How does a small helical protein hold on to a patch that is mostly greasy but has charges at its margins? That is the problem posed by this site on a YbaB/EbfC family DNA-binding protein from Mycobacteriales, where leucines, isoleucines, valines and prolines lie near a glutamate and arginines. Every structure and every shift in binding described here comes from computation, and none has been checked by experiment.

Target sequence: MTEPAHFAGAAVSRSGLISVETTETGLPLSISVDPSELGRDPEQLARDIVRLCRQAANRAKLMRRAALTEVGVGEDIMKRLGLPTADAVALQEAAEEDEIGYDPGSWLRTAYE

Starting binder, a 72-residue minibinder: QITKKNILRIIYALIAELLDWLSGLSSEEKDQMLEEFQEEANKLSDDKKEELIPIFVKKFQKLFEKIKKKKK

The predicted pose of the binder on its target:
């Protein structure tokens, strides 16, 4: 069941040292990690890779959304298909970058927001 | 120094995070994938350690093909 147009998304870490490509569901098609990153804490590196896979998957879904818009598919059907809007993806990406940047406040995350 | 063991630790952490995120796989299915990956990884010499990530990606893709078949 891969004959329909498969949209692949890509994401790269802020440093450019980690890059991924995934399908719309986040299935990794490639994972590239610069050797300098391989000495990091394995769990932190894995979380960074997963964050990038999530971002890549969402970007692939935006490509499918754009393709469906081009052929006239309405917003109600896109919502039922589970395709996020560009605004929703941007919000999720910003939230994920805050997770990376909250190491100083990671213990404050147990406070409810 | 980057070793085969270091890359395997990264891959095992990645397997745990990716499977939880991408699917509702049972613990047994995750354990089976880990065993199959470990079998293939154990056959690699340390001088081929850079092949580990591509092997993992291939095994992961194969697991999702099985999932698609089960839902059919």
């Amino acid at each position: 069941m891969t004959e329909p147009a498969h949209f692949a998304g890509a994401a790269v870490s802020r440093s450019g040292l980690i890059s991924v490509e995934t399908t719309e569901t986040g299935l990794p098609l490639s994972i590239s990690v610069d050797p300098s990153e391989l000495g990091r804490d394995p769990e932190q590196l894995a979380r960074d890779i997963v964050r990038l896979c999530r971002q890549a998957a969402n970007r692939a879904k935006l490509m499918r959304r754009a393709a469906l818009t081009e052929v006239g598919v309405g917003e109600d059907i896109m919502k039922r298909l589970g395709l996020p809007t560009a605004d929703a993806v941007a919000l999720q990406e910003a939230a994920e970058e805050d997770e990376i940047g909250y190491d100083p406040g990671s213990w404050l995350r147990t406070a409810y927001e | 120094q980057i070793t085969k063991k270091n890359i395997l630790r990264i891959i095992y952490a990645l397997i745990a995070e990716l499977l939880d995120w991408l699917s509702g796989l049972s613990s047994e299915e995750k354990d089976q994938m880990l065993e199959e990956f470990q079998e293939e990884a154990n056959k690699l010499s340390d001088d081929k350690k850079e092949e580990l990530i591509p092997i993992f990606v291939k095994k992961f893709q194969k697991l999702f093909e099985k999932i698609k078949k089960k839902k059919k």

The binder's helix 1 lies along the target helix bearing P42, A46, V50 and R54, while its helix 3 covers the target's loop and strand from L27 to I31. Changes always name binder residues. Each variant is made from, and compared with, the running best, initially the starting design.

What happens with L18Q+F60R+K68I?

Prediction: Affinity decreases sharply in the model, and no reliable complex forms. Binder L18 normally rests on target V50, and binder F60 on target L27 and P28. Polar replacements probably suit these oily surfaces poorly, though their effects cannot be separated from that of K68I.

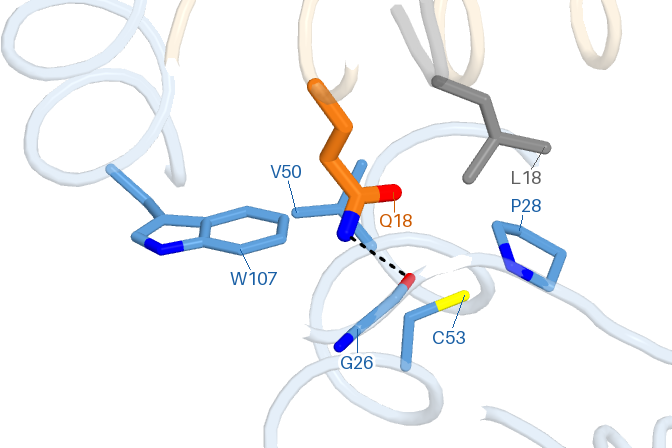
L18Q near target P28, V50 and C53, with the old side chain gray, the new one orange and target residues blue. These views use one predicted model apiece and draw its polar contacts as dashes; some don't hold up in repeat predictions, and the text doesn't count them.

How does A13L+I53A+Q61N fare?

Prediction: It is a far poorer predicted binder, with no dependable placement. Leucine may crowd the spot where binder A13 meets target E43, and alanine offers target I31 less than I53 does. The shorter asparagine may also miss Q61's hydrogen bond to the backbone of target P28.

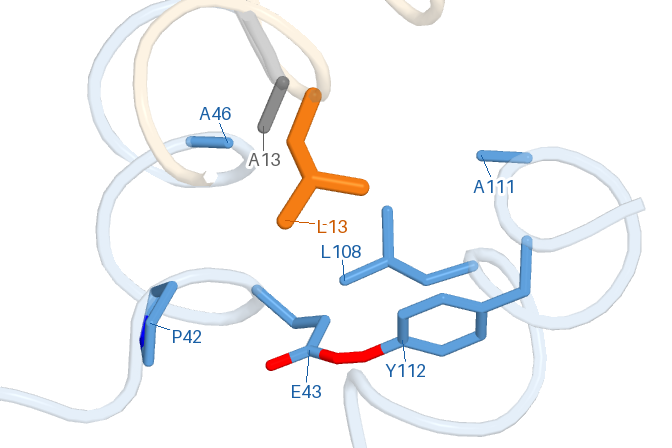
A13L beside target P42, E43 and A46.

What does L14R+F64A+E65K do?

Prediction: By the model, it is much less likely to bind, and its position is unresolved. L14R puts a charge where leucine sits against target A46 and I49, while F64A removes the ring covering target L27. Either could be costly.

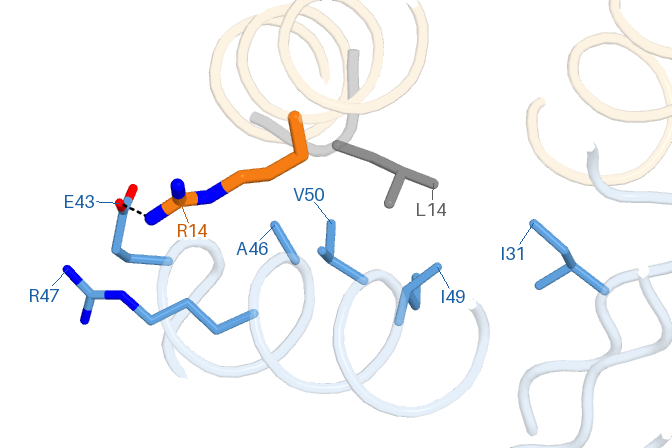
L14R among target A46, R47, I49 and V50.

And W21Q+L22N+F60V?

Prediction: The predicted effect is strongly negative, leaving no credible binding mode. Binder W21 lies against target G26 and R54, L22 only grazes that loop, and F60 covers target L27 and P28. Shrinking F60 may matter, but the cause is not isolated.

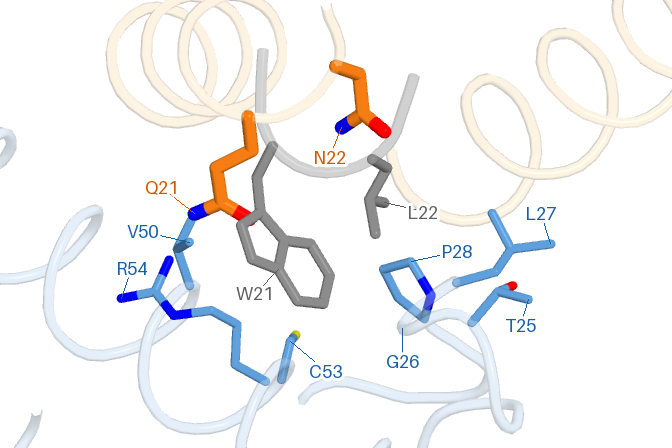
W21Q and L22N near target T25, G26 and R54.

Where does E17K+L18Q+F64L lead?

Prediction: Predicted affinity decreases greatly, and the model cannot settle on a complex. Binder E17 adjoins target R47 and V50, so lysine could be repelled by the arginine. The variant also makes position 18 polar and takes the ring away from target L27.

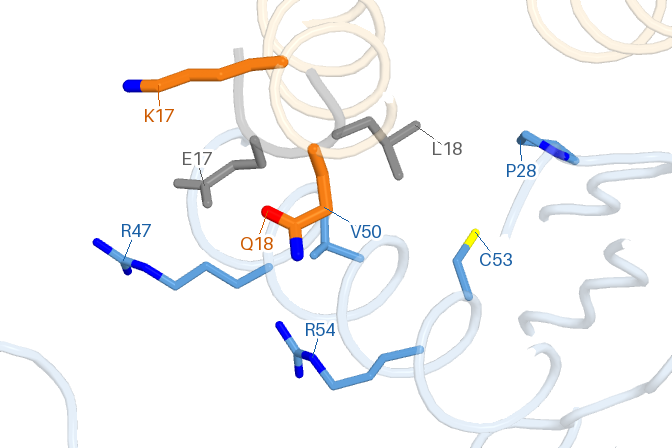
L18Q and E17K near target R47, V50 and R54.

What about L14V+L18V+F64L, all hydrophobic swaps?

Prediction: This is a much poorer predicted binder, again without a trustworthy placement. Smaller side chains may fall short of target A46, I49, V50 and L27, suggesting that size and shape matter alongside greasiness.

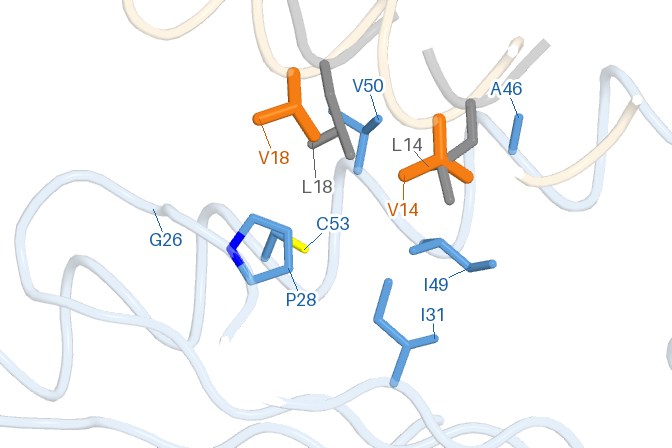
L14V and L18V facing target A46, I49 and V50.

What follows from E50M+F64Y?

Prediction: Predicted affinity increases, and this variant becomes the running best. Binder E50 has no lasting contact, whereas methionine reaches target L38, plausibly extending the hydrophobic interface. Tyrosine keeps a ring on target L27. Binder L18 also gains target P28, and W21 gains target C53. Neither change can claim the credit alone.

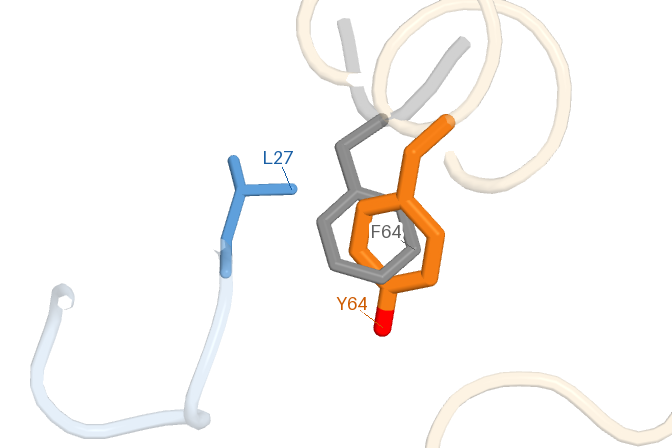
F64Y beside target L27.

How does R9K+L14V compare?

Prediction: It is less likely to bind, by the model. The new residues keep their partners, target P42 for lysine and A46 and I49 for valine. However, binder I10, A13 and E17 lose target L38, E43 and R47 respectively, hinting that helix 1 sits less snugly.

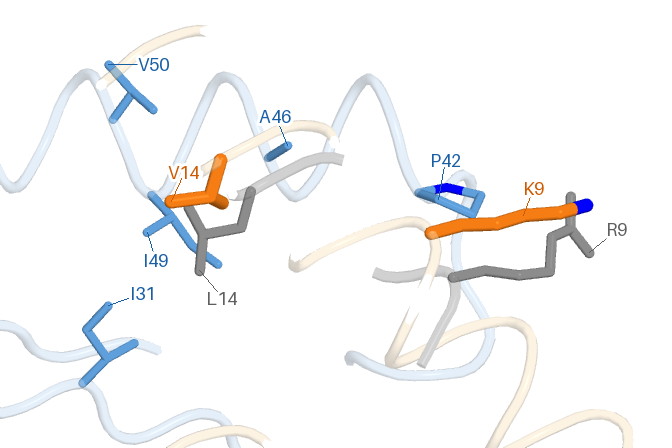
L14V and R9K near target P42, A46 and I49.

What comes of I10V+A13P+F56H?

Prediction: Modelled affinity decreases steeply. Valine keeps target L38 and L45 but loses P42, proline meets target Y112 instead of E43, and histidine gives up a faint touch on target I31. Binder I7, R9 and E17 lose contacts too. Proline lacks the backbone hydrogen a helix needs, so it may distort helix 1.

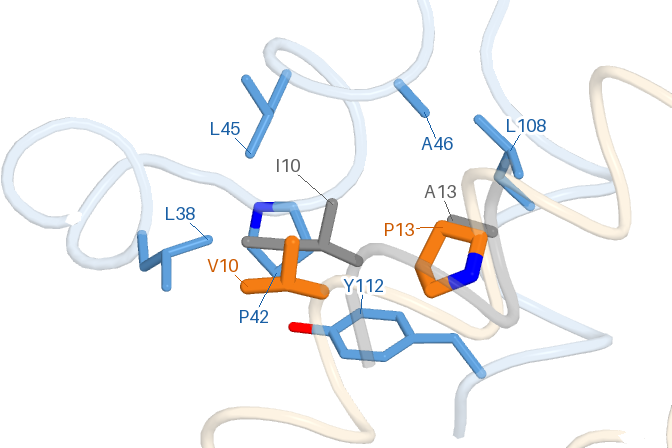
I10V and A13P near target L38, P42, L45 and Y112, with the old binder laid onto the new pose.

What is the effect of I7Y+L22A+E65D?

Prediction: The predicted effect is strongly negative, with no convincing complex. In the running best, binder I7 touches target L38, L22 touches target G26, and E65 brushes target L27. Tyrosine may be too bulky or alanine too small, but these contacts do not settle it.

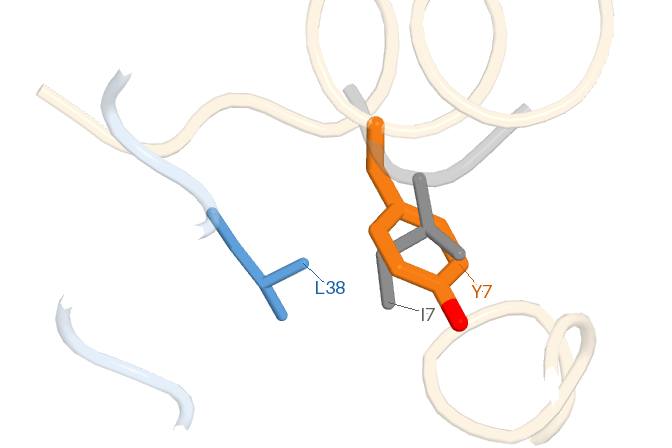
I7Y beside target L38.

How does R9N+W21E+K30R turn out?

Prediction: It is a better predicted binder and takes over as the running best. Tryptophan's broad contact with target G26, V50, C53 and R54 gives way to a glutamate that still touches V50 and forms a salt bridge with R54. That pairing may help, though it is not tested alone. Binder N9 stays on target P42, R30 stays off the interface, and Q61 gains target L29.

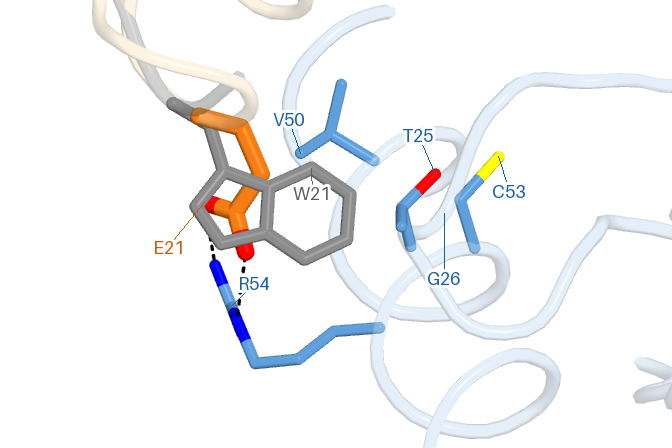
W21E near target V50, C53 and R54.

What does L18N+I53V bring?

Prediction: The model finds it much less likely to bind and cannot place it reliably. Asparagine is a short, polar substitute for the leucine on target P28 and V50, and valine trims the isoleucine on target I31 and V33. Both helices probably lose hydrophobic grip.

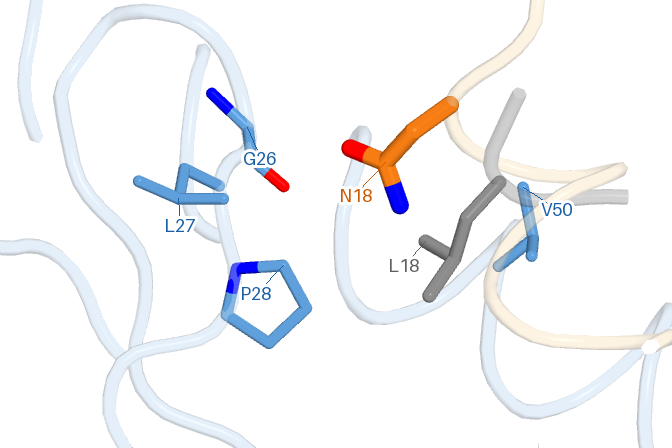
L18N near target P28 and V50, with the variant laid onto the earlier design's pose.

Now consider I2F+L14M+Y64K: what happens?

Prediction: Predicted affinity decreases heavily, and no clear arrangement emerges. The changes reshape the side chains on target P35 and L38 (position 2) and on A46 and I49 (position 14), and replace the ring on target L27 with a charged chain. Any of them could be responsible.

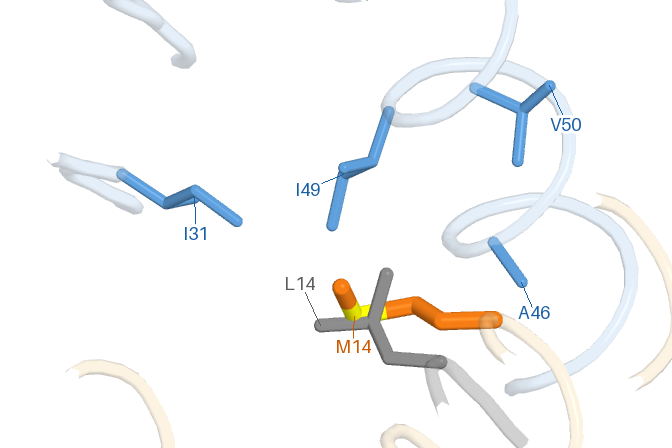
L14M among target I31, A46, I49 and V50.

What about I10K+E21Q?

Prediction: This is a far poorer predicted binder, with an uncertain position on the target. Lysine brings charge to where binder I10 nestles among target L38, P42 and L45, and neutral glutamine cannot form the salt bridge to target R54.

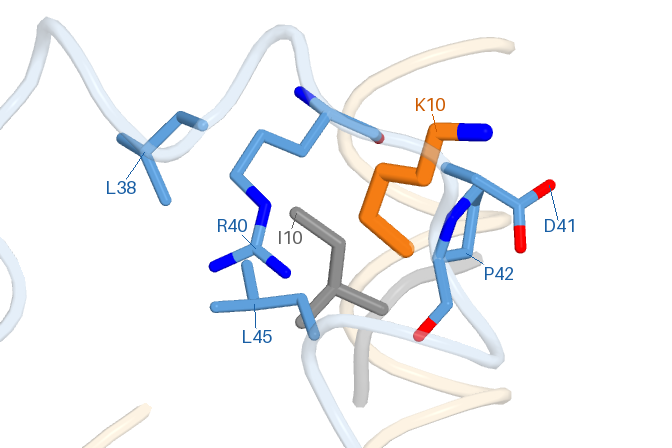
I10K near target L38, P42 and L45, with the variant laid onto the earlier design's pose.

How does E21Y+Q38L+K71N behave?

Prediction: Predicted affinity is essentially unchanged, so the running best stays. Tyrosine gives up the salt bridge but spreads over target G26, V50, C53 and R54, much as tryptophan does, perhaps an even trade. Binder positions 38 and 71 remain clear of the target.

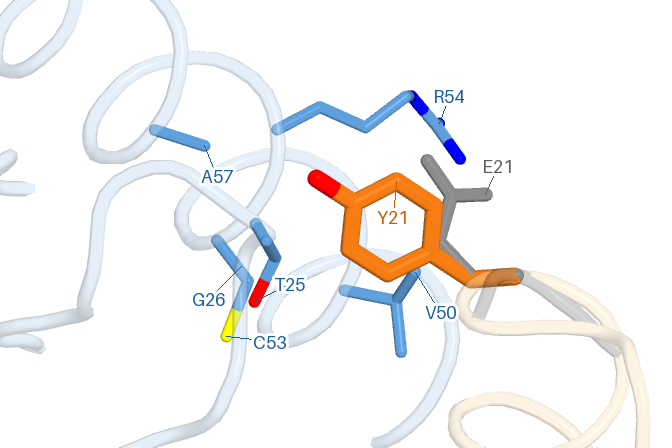
E21Y near target G26, V50, C53 and R54.

What results from N6D+E29D+E65Y?

Prediction: The predicted effect is positive, and these changes join the running best. Where glutamate only skims target L27, tyrosine lies against it, plausibly covering more of that leucine. Binder D6 grazes target L38, and D29 has no steady partner. Binder A13 gains target P42 while I2 loses target P35. The tyrosine is a likely contributor, but is not isolated.

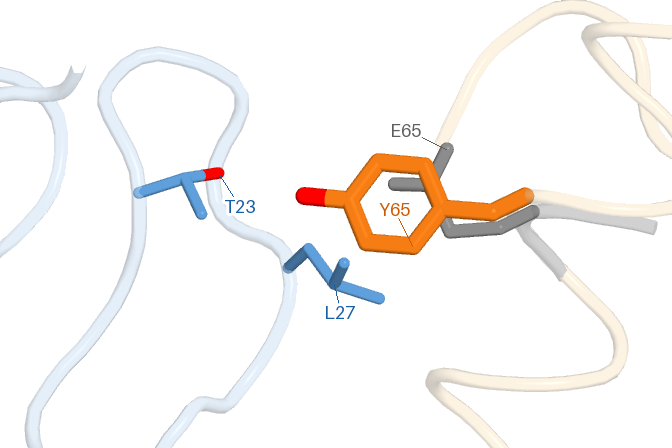
E65Y beside target T23 and L27.

What does I10K+E21Q do on this background?

Prediction: Again it is much less likely to bind, by the model. The binder shifts, with lysine keeping only target L38 and glutamine only target V50. Binder N9, A13 and E17 lose target P42, E43 and V50 respectively, consistent with helix 1 slipping from its seat.

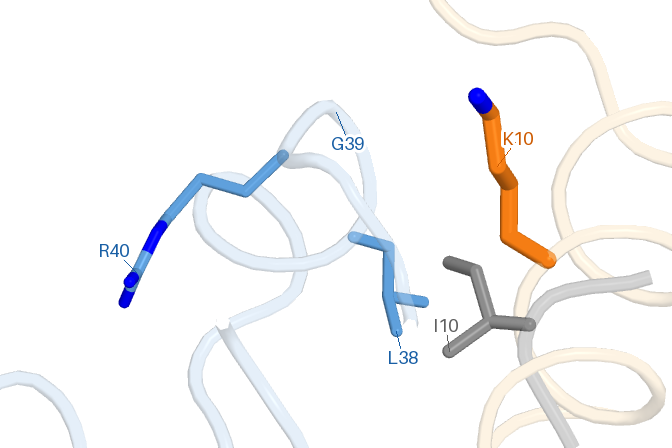
I10K near target L38, G39 and R40, with the old binder laid onto the new pose.

And I10V+E35N?

Prediction: The predicted effect is about neutral, and the changes are not kept. Valine loses target L38 but holds P42 and L45, while binder position 35 stays away from the target. A smaller hydrophobe seems tolerable here, which points toward A13P or F56H in the earlier I10V variant, although the background differs.

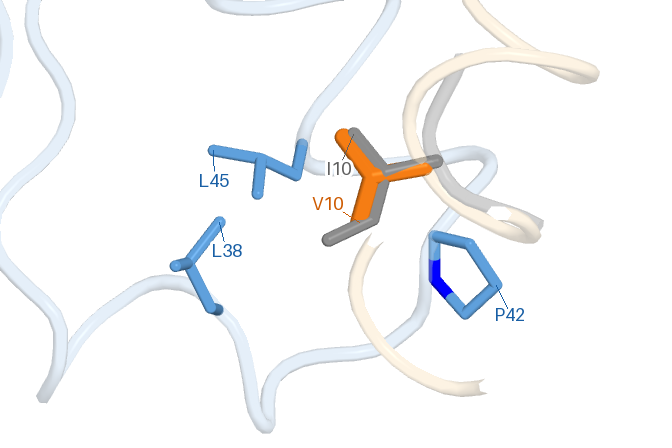
I10V among target L38, P42 and L45.

How does N9L+I10N+E21L fare?

Prediction: Computed affinity decreases sharply, and no dependable complex remains. Asparagine puts a polar group among target L38, P42 and L45, and leucine at 21 cannot pair with the charge of target R54. Any benefit of leucine at 9, beside target P42, evidently fails to compensate.

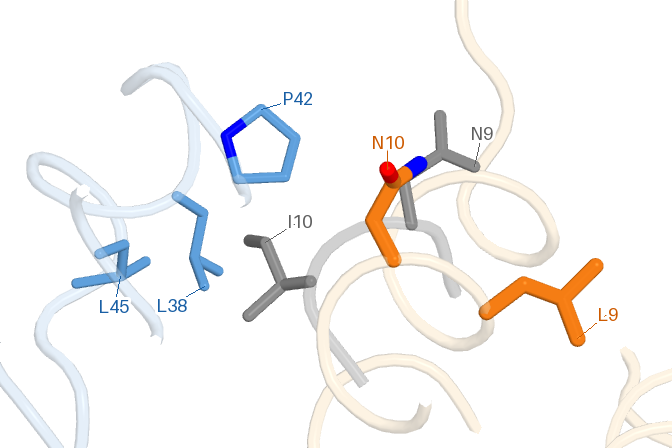
I10N and N9L near target L38, P42 and L45, with the variant laid onto the earlier design's pose.

The best design overall carries N6D+R9N+W21E+E29D+K30R+E50M+F64Y+E65Y. It is a far better predicted binder than the start, with a confidently modelled interface.

Final sequence: QITKKDILNIIYALIAELLDELSGLSSEDRDQMLEEFQEEANKLSDDKKMELIPIFVKKFQKLYYKIKKKKK

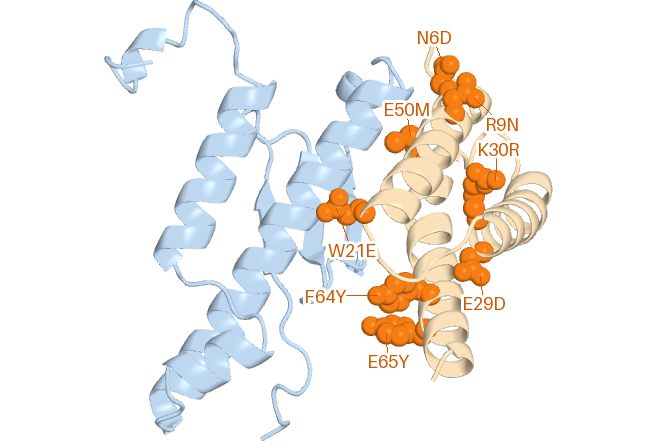
The whole final complex, with the target pale blue, the binder pale orange and side chains that differ from the start as orange spheres.

What, then, does this target want? On binder helix 1, the predictions favor isoleucine or valine at 10 against target P42 and L45, and leucines at 14 and 18 over target A46, I49, V50 and P28. They favor keeping alanine at 13 and glutamate at 17. Position 21 accepts either a glutamate paired with target R54 or an aromatic ring lying against it.

On helix 3, they favor methionine at 50 for target L38, branched hydrophobes at 53 and 57 along the target strand, glutamine at 61 for hydrogen bonds to the backbone of target P28 and L29, and aromatic rings at 60, 64 and 65 around target L27.

Since every variant combines changes, the cautions are inferences: avoid polar or charged side chains at binder positions 10, 14, 18 and 60, smaller ones at 14, 18 and 53, proline within helix 1, and loss of the rings that cover target L27.